# Side-chain replacements in a nanobody against E. coli NudJ

The target was the Escherichia coli phosphatase NudJ: MFKPHVTVACVVHAEGKFLVVEETINGKALWNQPAGHLEADETLVEAAARELWEETGISAQPQHFIRMHQWIAPDKTPFLRFLFAIELEQICPTQPHDSDIDCCRWVSAEEILQASNLRSPLVAESIRCYQSGQRYPLEMIGDFNWPFTKGVI

The starting binder was a nanobody (VHH): EVKLVESGGGLVQPGGSLRLSCAASGRTSSIFLTGWYRQTPGKQRDLVAGIMSGGRTLYGDSVKGRFTISRDNTKNTVYLQMNSLKPEDTAVYYCAAIFLTTGRTATVEYWGQGTQVTVSS

Here is the predicted structure of the unmutated complex.
């Protein structure tokens, strides 16, 4: 059975800057958006909020959907990547809870677009999608509760 | 507005067990995460364990397999069962309730006053 990986990512913007997470992979410090896999028993929006908190310590939920990217990684792993936008009033402190994350940085779009240390080309692509004004209501990604009733708490 | 009251701390020998309780009152139905953090003097508060509104749990690497977080929704109480305690677990343990922001505002967090756990022979 073909089962693509489903991931979520957030473009987090405040005061003209974008949040990246830094992770050392094979001795190189690479930048990504806060991101991770969809897990069991959560919606895509819930996963985005969870990954953001785990990797940065920021407790915010997505406000808009930007784009879904269907892509194949170099190792042939198929992905569906759901990209969300989060606007904050001000730059805020971060505290990664995931030990794989070295730190978080607030950087300009230009720094991301010119960086040589991006985890993948999708990091820069995500900024370009954001800058193009792609903003869709979260209701585009419907939560359908049948045959099971969505749990409370 | 959420109020958090921790209990269950104390002095215990290495290898012993304690159960911490965090009783929550107020607007508890909207909590994104209830967590236990610990702090030793001169250091930042570190996440020990957390439980999310949907029931998913998280653990710090140093406590995996020894600590268990759980929730009793009828009492609005989150528990941290601490087994196989080590002197390194000595700290003030804080309960925190974290809410997601619904707009552009900063993170909303509520903290208890903390409970001391001391592990020594």
């Amino acid at each position: 059975m073909f089962k693509p990986h489903v991931t979520v990512a957030c473009v987090v913007h405040a005061e003209g800057k974008f949040l990246v997470v830094e992770e050392t992979i094979n001795g190189k410090a690479l930048w990504n958006q806060p991101a991770g896999h969809l897990e069991a028993d959560e919606t895509l929006v819930e996963a985005a909020a969870r990954e953001l908190w785990e990797e940065t310590g920021i407790s915010a939920q997505p406000q808009h959907f930007i784009r879904m990217h269907q892509w194949i990684a170099p190792d042939k792993t198929p992905f569906l990547r759901f990209l969300f936008a989060i606007e904050l009033e001000q730059i805020c402190p971060t505290q990664p809870h995931d030990s794989d994350i070295d730190c978080c940085r607030w950087v300009s779009a230009e720094e991301i677009l010119q960086a040589s240390n991006l985890r993948s080309p999708l990091v820069a692509e995500s900024i370009r999608c954001y800058q193009s004004g792609q903003r869709y209501p979260l209701e585009m990604i419907g939560d359908f509760n049948w045959p099971f009733t969505k749990g409370v708490i | 507005e959420v109020k958090l009251v921790e209990s269950g701390g104390g002095l215990v020998q290495p290898g012993g067990s304690l159960r911490l309780s965090c009783a929550a009152s107020g607007r508890t139905s909207s909590i994104f995460l209830t967590g236990w953090y610990r702090q030793t003097p001169g250091k930042q508060r570190d996440l020990v364990a957390g439980i999310m509104s949907g029931g998913r749990t998280l653990y710090g690497d140093s406590v995996k397999g020894r600590f268990t977080i759980s929730r009793d929704n009828t009492k609005n109480t989150v528990y941290l069962q601490m087994n196989s305690l080590k002197p390194e677990d000595t700290a003030v343990y804080y309960c925190a309730a974290i809410f997601l922001t619904t707009g552009r505002t900063a993170t909303v967090e509520y903290w208890g006053q903390g409970t001391q756990v001391t592990v020594s022979s």

The site had two main parts. A NudJ helix bearing Ala49, Arg50 and Trp53 faced all three CDRs and the nearby framework, with several hydrophobic binder side chains gathered around Trp53. Beside it, CDR3 ran along NudJ's Ser59 to Gln63 and Glu87 to Glu89. Numbering is sequential along each chain and follows no antibody scheme.

All structures and binding outcomes here were computed, not measured. Each candidate was compared with the working design, meaning the best one up to that point.

## 1. Arg56→Ser

In CDR2, the binder's Arg56 lay against NudJ's Arg50, putting two positive charges close together. Serine was predicted to bind worse, so the starting sequence remained the working design. The candidate could not be placed reliably on the target, which left the cause unclear, but arginine may have contributed more than the repulsion cost.

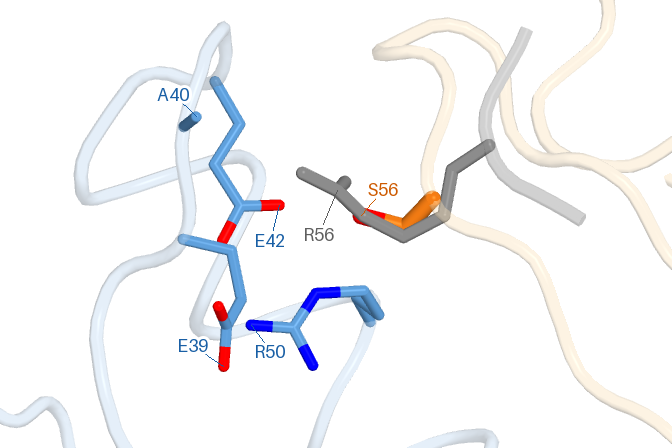
Arg56→Ser is shown with the old side chain in gray, the new one in orange, and NudJ's Glu39, Ala40, Glu42 and Arg50 in blue. Here and below, any dashes link polar atoms that lie close in one sampled model; only those that persist from model to model count as bonds in the text.

## 2. Arg104→Thr

Arg104 in CDR3 rested on NudJ's Glu87, Leu88 and Glu89, sharing a backbone hydrogen bond with the last. Predicted affinity rose with threonine, and this became the working design.

Thr104 touched only Glu89. Elsewhere, binder Thr101 gained a backbone bond with target Gln61, while binder Gly103 lost one to target Gln63. The compact side chain may have let the loop settle differently.

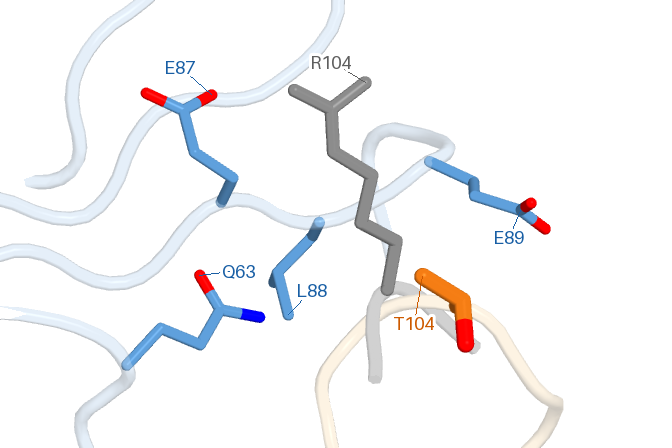
Arg104→Thr is shown beside NudJ's Gln63, Glu87, Leu88 and Glu89.

## 3. Thr101→Gly

Thr101 in CDR3 made main-chain hydrogen bonds with NudJ's Ser59 and Gln61. Glycine left predicted binding about the same and was not kept. It still bonded to both residues, and a few contacts appeared elsewhere, including one from binder Arg45 to target Gln95. The backbone seemed to do most of this position's work.

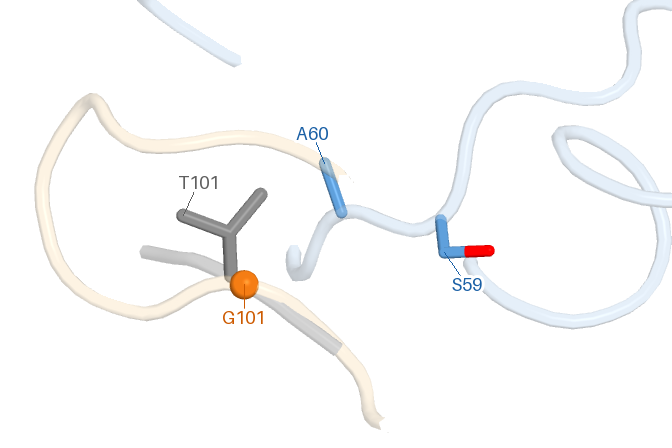
Thr101→Gly appears with NudJ's Ser59 and Ala60.

## 4. Arg56→Tyr

In the working design, binder Arg56 still lay against NudJ's Arg50 but also formed a salt bridge with its Glu54. Tyrosine came out far behind in the prediction and was dropped. No trustworthy complex emerged, although losing the charge that paired with Glu54 was a plausible cause.

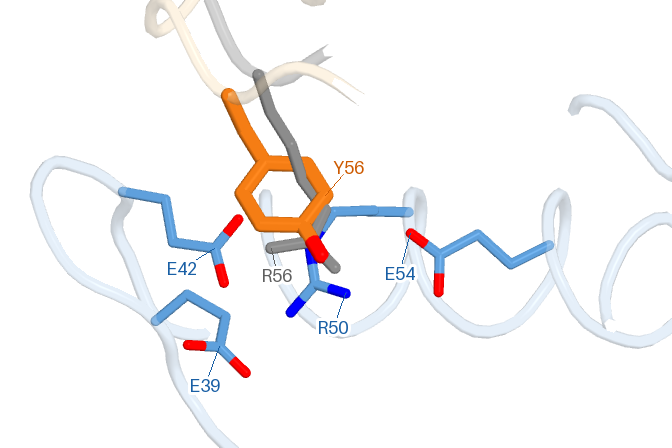
Arg56→Tyr is drawn with NudJ's Glu39, Glu42, Arg50 and Glu54.

## 5. Arg56→Ser

This candidate put serine in place of the same arginine, which touched NudJ's Arg50 and Glu54. As in the starting background, it was predicted to weaken binding, and Arg56 stayed. The binding geometry was uncertain, but setbacks with both a small and a large neutral residue pointed toward charge more than size.

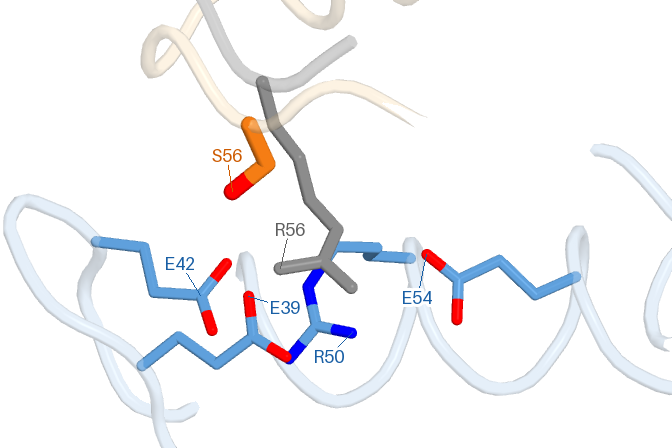
Arg56→Ser is shown near NudJ's Glu39, Glu42, Arg50 and Glu54.

## 6. Gly103→Leu

Gly103 in CDR3 shared a backbone hydrogen bond with NudJ's Glu89. Predicted affinity fell steeply with leucine, so glycine was retained. There was no dependable structure to inspect. Glycine allows backbone angles that strain other residues, and leucine may have distorted the loop or simply lacked room.

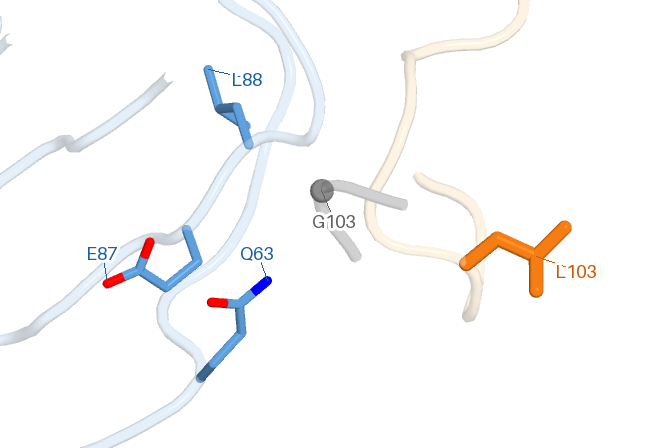
Gly103→Leu is overlaid on the earlier design's pose, beside NudJ's Gln63, Glu87 and Leu88.

## 7. Leu58→Val

Leu58 in CDR2 was one of the side chains surrounding NudJ's Trp53. The valine candidate was predicted to bind better and became the working design. Valine touched the same tryptophan, so the contacts alone did not explain the gain. Its branching at the beta carbon, which favors an extended backbone, may have helped.

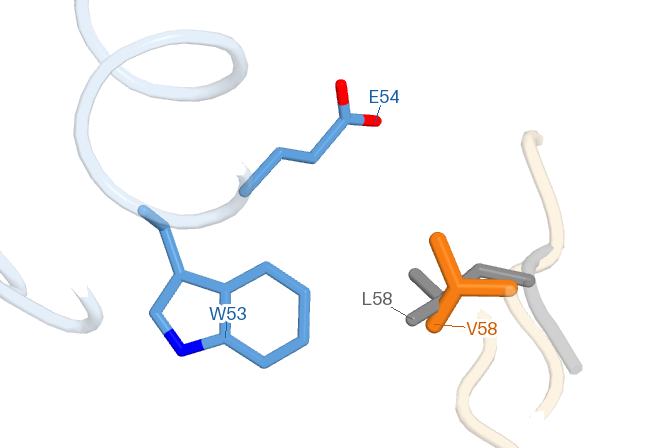
Leu58→Val appears next to NudJ's Trp53 and Glu54.

## 8. Thr101→Met

Binder Thr101 had backbone bonds with NudJ's Ser59 and Gln61, and its hydroxyl now also reached the Ser59 backbone. Methionine was predicted to be harmful and was set aside.

Met101 lay against Ser59 and Ala60 of the target, but kept only the main-chain bond with Ser59. Since glycine had been tolerated, the missing hydroxyl was a less likely cause than a long side chain disturbing the loop's fit.

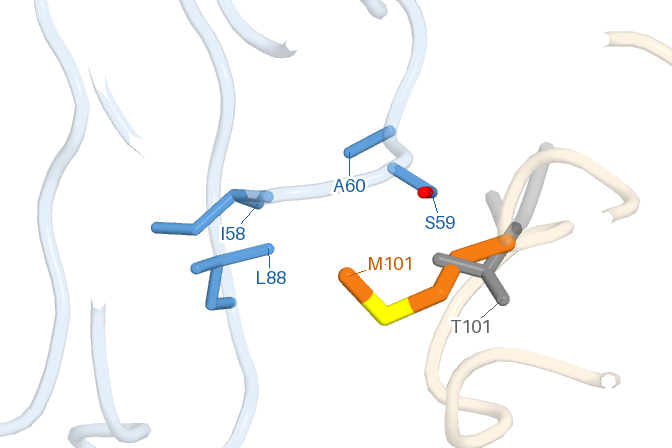
Thr101→Met is drawn with NudJ's Ile58, Ser59, Ala60 and Leu88.

## 9. Leu33→Trp

In CDR1, Leu33 sat against NudJ's Trp53. Tryptophan was predicted to bind far worse, leaving the working design unchanged. The model found no convincing placement for this candidate. A second bulky indole may have overcrowded the cluster around the target's own.

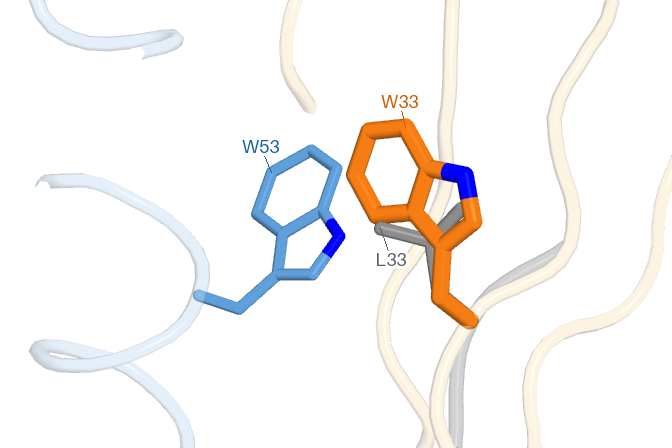
Leu33→Trp is shown with NudJ's Trp53.

## 10. Met52→Tyr

Met52 in CDR2 touched Arg50 and Trp53 on the NudJ helix. Tyrosine came out ahead in the prediction and was carried forward.

Tyr52 preserved both contacts and also reached target Glu54, forming a hydrogen bond with it, while binder Ile98 regained contact with Trp53. Tyrosine probably suited this mixed surface by offering a ring for packing and a hydroxyl for the carboxylate.

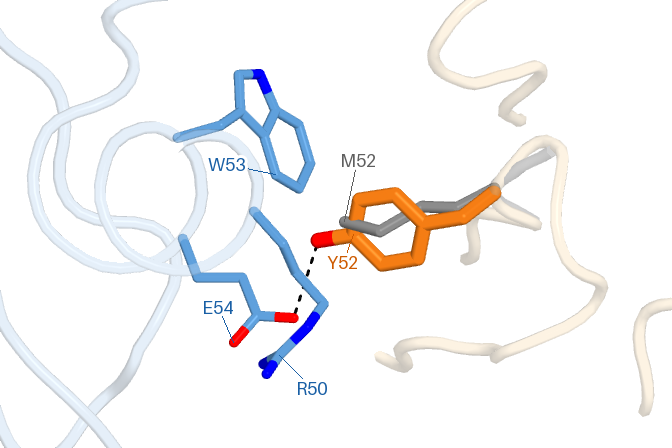
Met52→Tyr appears alongside NudJ's Arg50, Trp53 and Glu54.

## 11. Leu33→Val

Binder Leu33, still resting on NudJ's Trp53, was next replaced with valine. This was predicted to strengthen binding and joined the working design.

Val33 kept the Trp53 contact while its surroundings shifted. Binder Arg56 gained a salt bridge with target Glu42, and binder Phe32 traded target Arg50 for Ser59. That serine gained a bond from the backbone of binder Phe99 and lost one from the Thr101 hydroxyl. Together with the tryptophan result, this suggested that less bulk let the nanobody seat better.

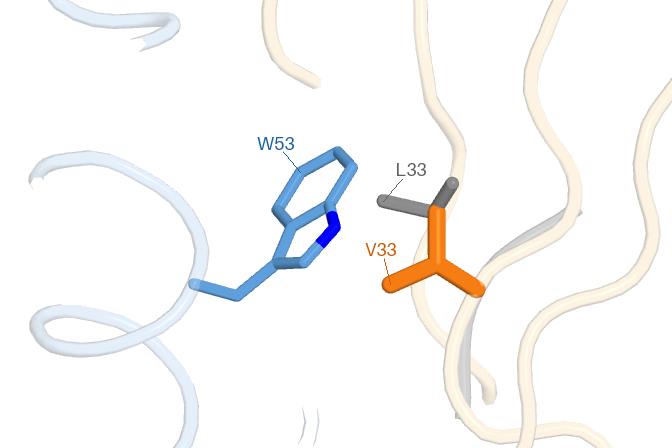
Leu33→Val is drawn beside NudJ's Trp53.

## 12. Val58→Ile

Binder Val58 leaned on NudJ's Trp53. Isoleucine finished about level in the prediction, so valine stayed. Ile58 touched target Glu54 as well as Trp53, and target Ser59 exchanged a bond with binder Ala106 for one with Thr101. The extra carbon apparently added little, consistent with beta branching mattering more than size.

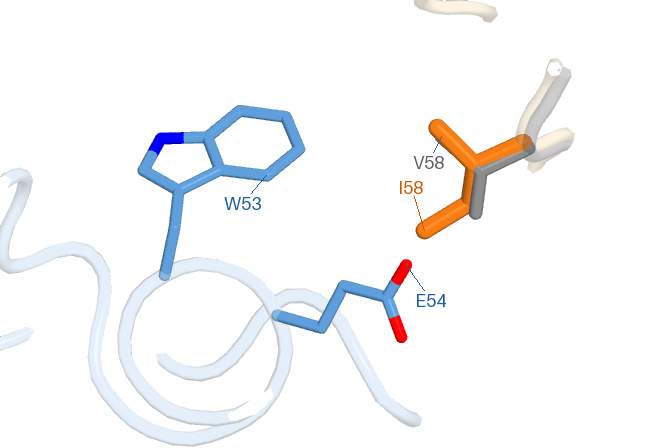
Val58→Ile is shown against NudJ's Trp53 and Glu54.

## 13. Arg56→Tyr

By now binder Arg56 touched NudJ's Glu39, bonded to its Ala40 backbone and paired with its Glu42, while remaining near Arg50. Tyrosine again caused a large fall in predicted affinity and was discarded. Its pose was too uncertain to interpret, but a neutral ring presumably could not stand in for arginine at this acidic loop.

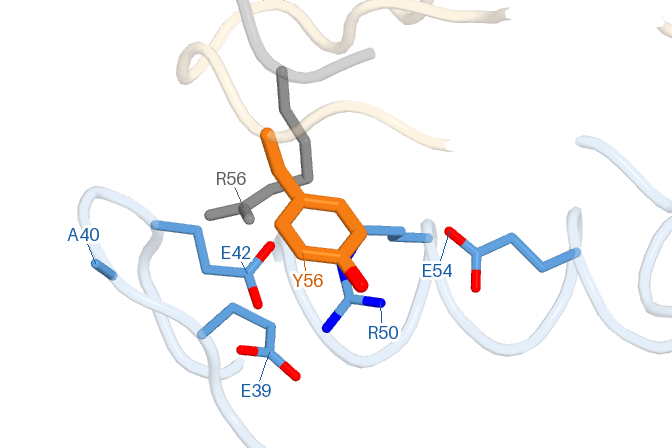
Arg56→Tyr appears among NudJ's Glu39, Ala40, Glu42, Arg50 and Glu54.

## 14. Thr104→Trp

Binder Thr104 contacted NudJ's Leu88 and Glu89, bonding to the latter through both backbone and side chain. Tryptophan was predicted to weaken binding greatly and was not adopted. No reliable complex was obtained. As arginine had also trailed threonine, this spot seemed to disfavor large side chains.

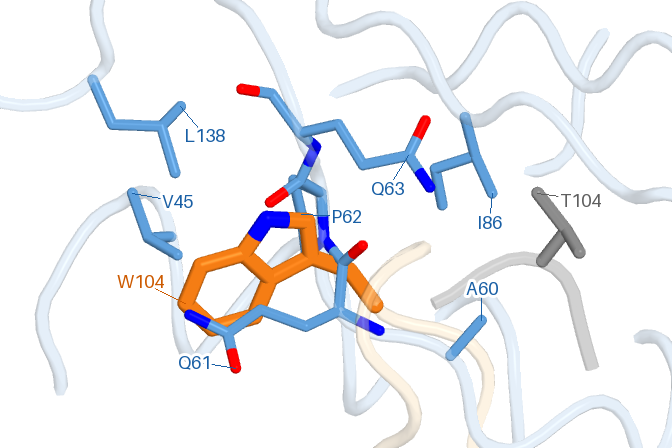
Thr104→Trp is laid onto the earlier design's pose, with NudJ residues including Ala60, Gln61, Pro62, Gln63 and Ile86.

## 15. Thr104→Val

Valine preserved the shape of binder Thr104 but removed the hydroxyl that bonded to NudJ's Glu89. It was predicted to be harmless, with no real gain, and threonine remained. Val104 only grazed Glu89, and binder Ala106 lost contacts with target Ser59 and Cys92. Compact shape therefore seemed more important here than the hydrogen bonds.

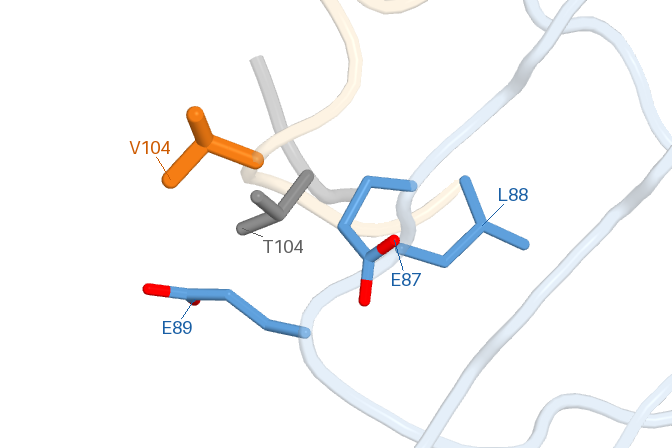
Thr104→Val is drawn near NudJ's Glu87, Leu88 and Glu89.

## 16. Thr107→Asn

Thr107 in CDR3 made only glancing contact with NudJ's Gly57, Ile58 and Ser59. Predicted affinity rose with asparagine, which entered the working design.

Asn107 bonded to Ser59 through both its backbone and its side chain, and binder Ala106 settled against target Leu88. Meanwhile, binder Phe99 lost its backbone bond to Ser59, and Thr101 lost those to Ser59 and Gln61. An amide pairs well with exposed loop backbone, and the new arrangement apparently outweighed those losses.

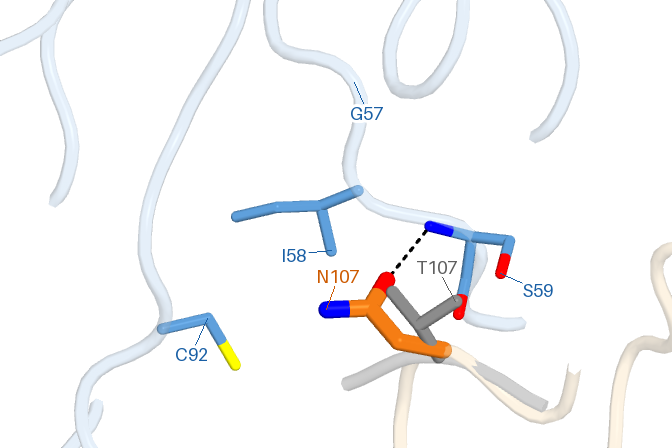
Thr107→Asn is shown with NudJ's Gly57, Ile58, Ser59 and Cys92.

## 17. Val58→Thr

Binder Val58, in contact with NudJ's Trp53, was exchanged for its polar look-alike. Predicted binding was essentially unchanged, and valine was kept. Thr58 merely brushed target Trp53 and Glu54, again suggesting that a beta-branched residue mattered more than close hydrophobic packing.

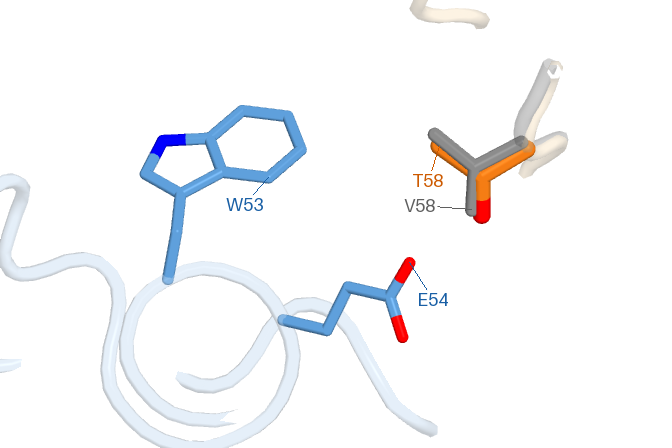
Val58→Thr appears beside NudJ's Trp53 and Glu54.

## The final design

The best design overall was candidate 16: EVKLVESGGGLVQPGGSLRLSCAASGRTSSIFVTGWYRQTPGKQRDLVAGIYSGGRTVYGDSVKGRFTISRDNTKNTVYLQMNSLKPEDTAVYYCAAIFLTTGTTANVEYWGQGTQVTVSS

It carried Leu33→Val/Met52→Tyr/Leu58→Val/Arg104→Thr/Thr107→Asn and was predicted to bind far better than the start, with a confidently modelled interface.

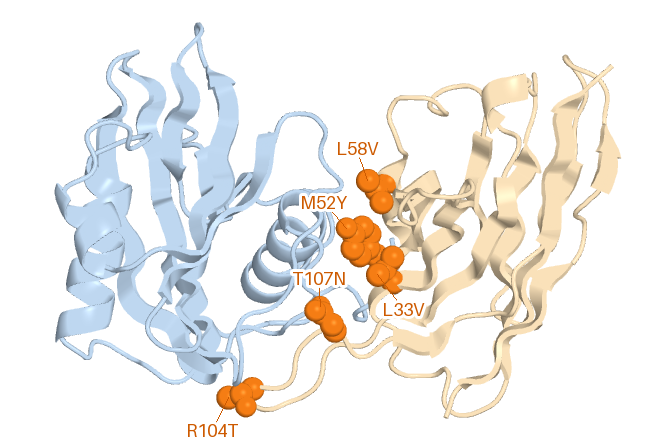
The final complex is shown with NudJ in pale blue, the nanobody in pale orange, and side chains that differ from the start as orange spheres.

## What NudJ wants from a binder

The predictions favored a snug hydrophobic cluster around NudJ's Trp53, built from binder Phe32, Val33, Leu47, Tyr52, Val58 and Ile98. Within it, they preferred a small aliphatic residue at 33, a tyrosine at 52 able to reach target Glu54, and a beta-branched residue at 58. Next to the cluster, they favored arginine at binder position 56, facing NudJ's acidic Glu39 to Glu42 loop despite the nearby Arg50.

In CDR3, the preferred residues were glycine at 103, threonine or valine at 104, threonine or glycine at 101, and asparagine at 107 to bond with target Ser59. Binder Leu100 also lay across target Ala49 and Ser59 to Gln61, and the framework met target Gln95, His97 and Ser99, though no replacement tested those binder positions.

The changes to avoid, according to the predictions, were bulky residues at binder positions 33, 103 and 104, methionine at 101, and giving up Arg56 for a neutral residue such as serine or tyrosine.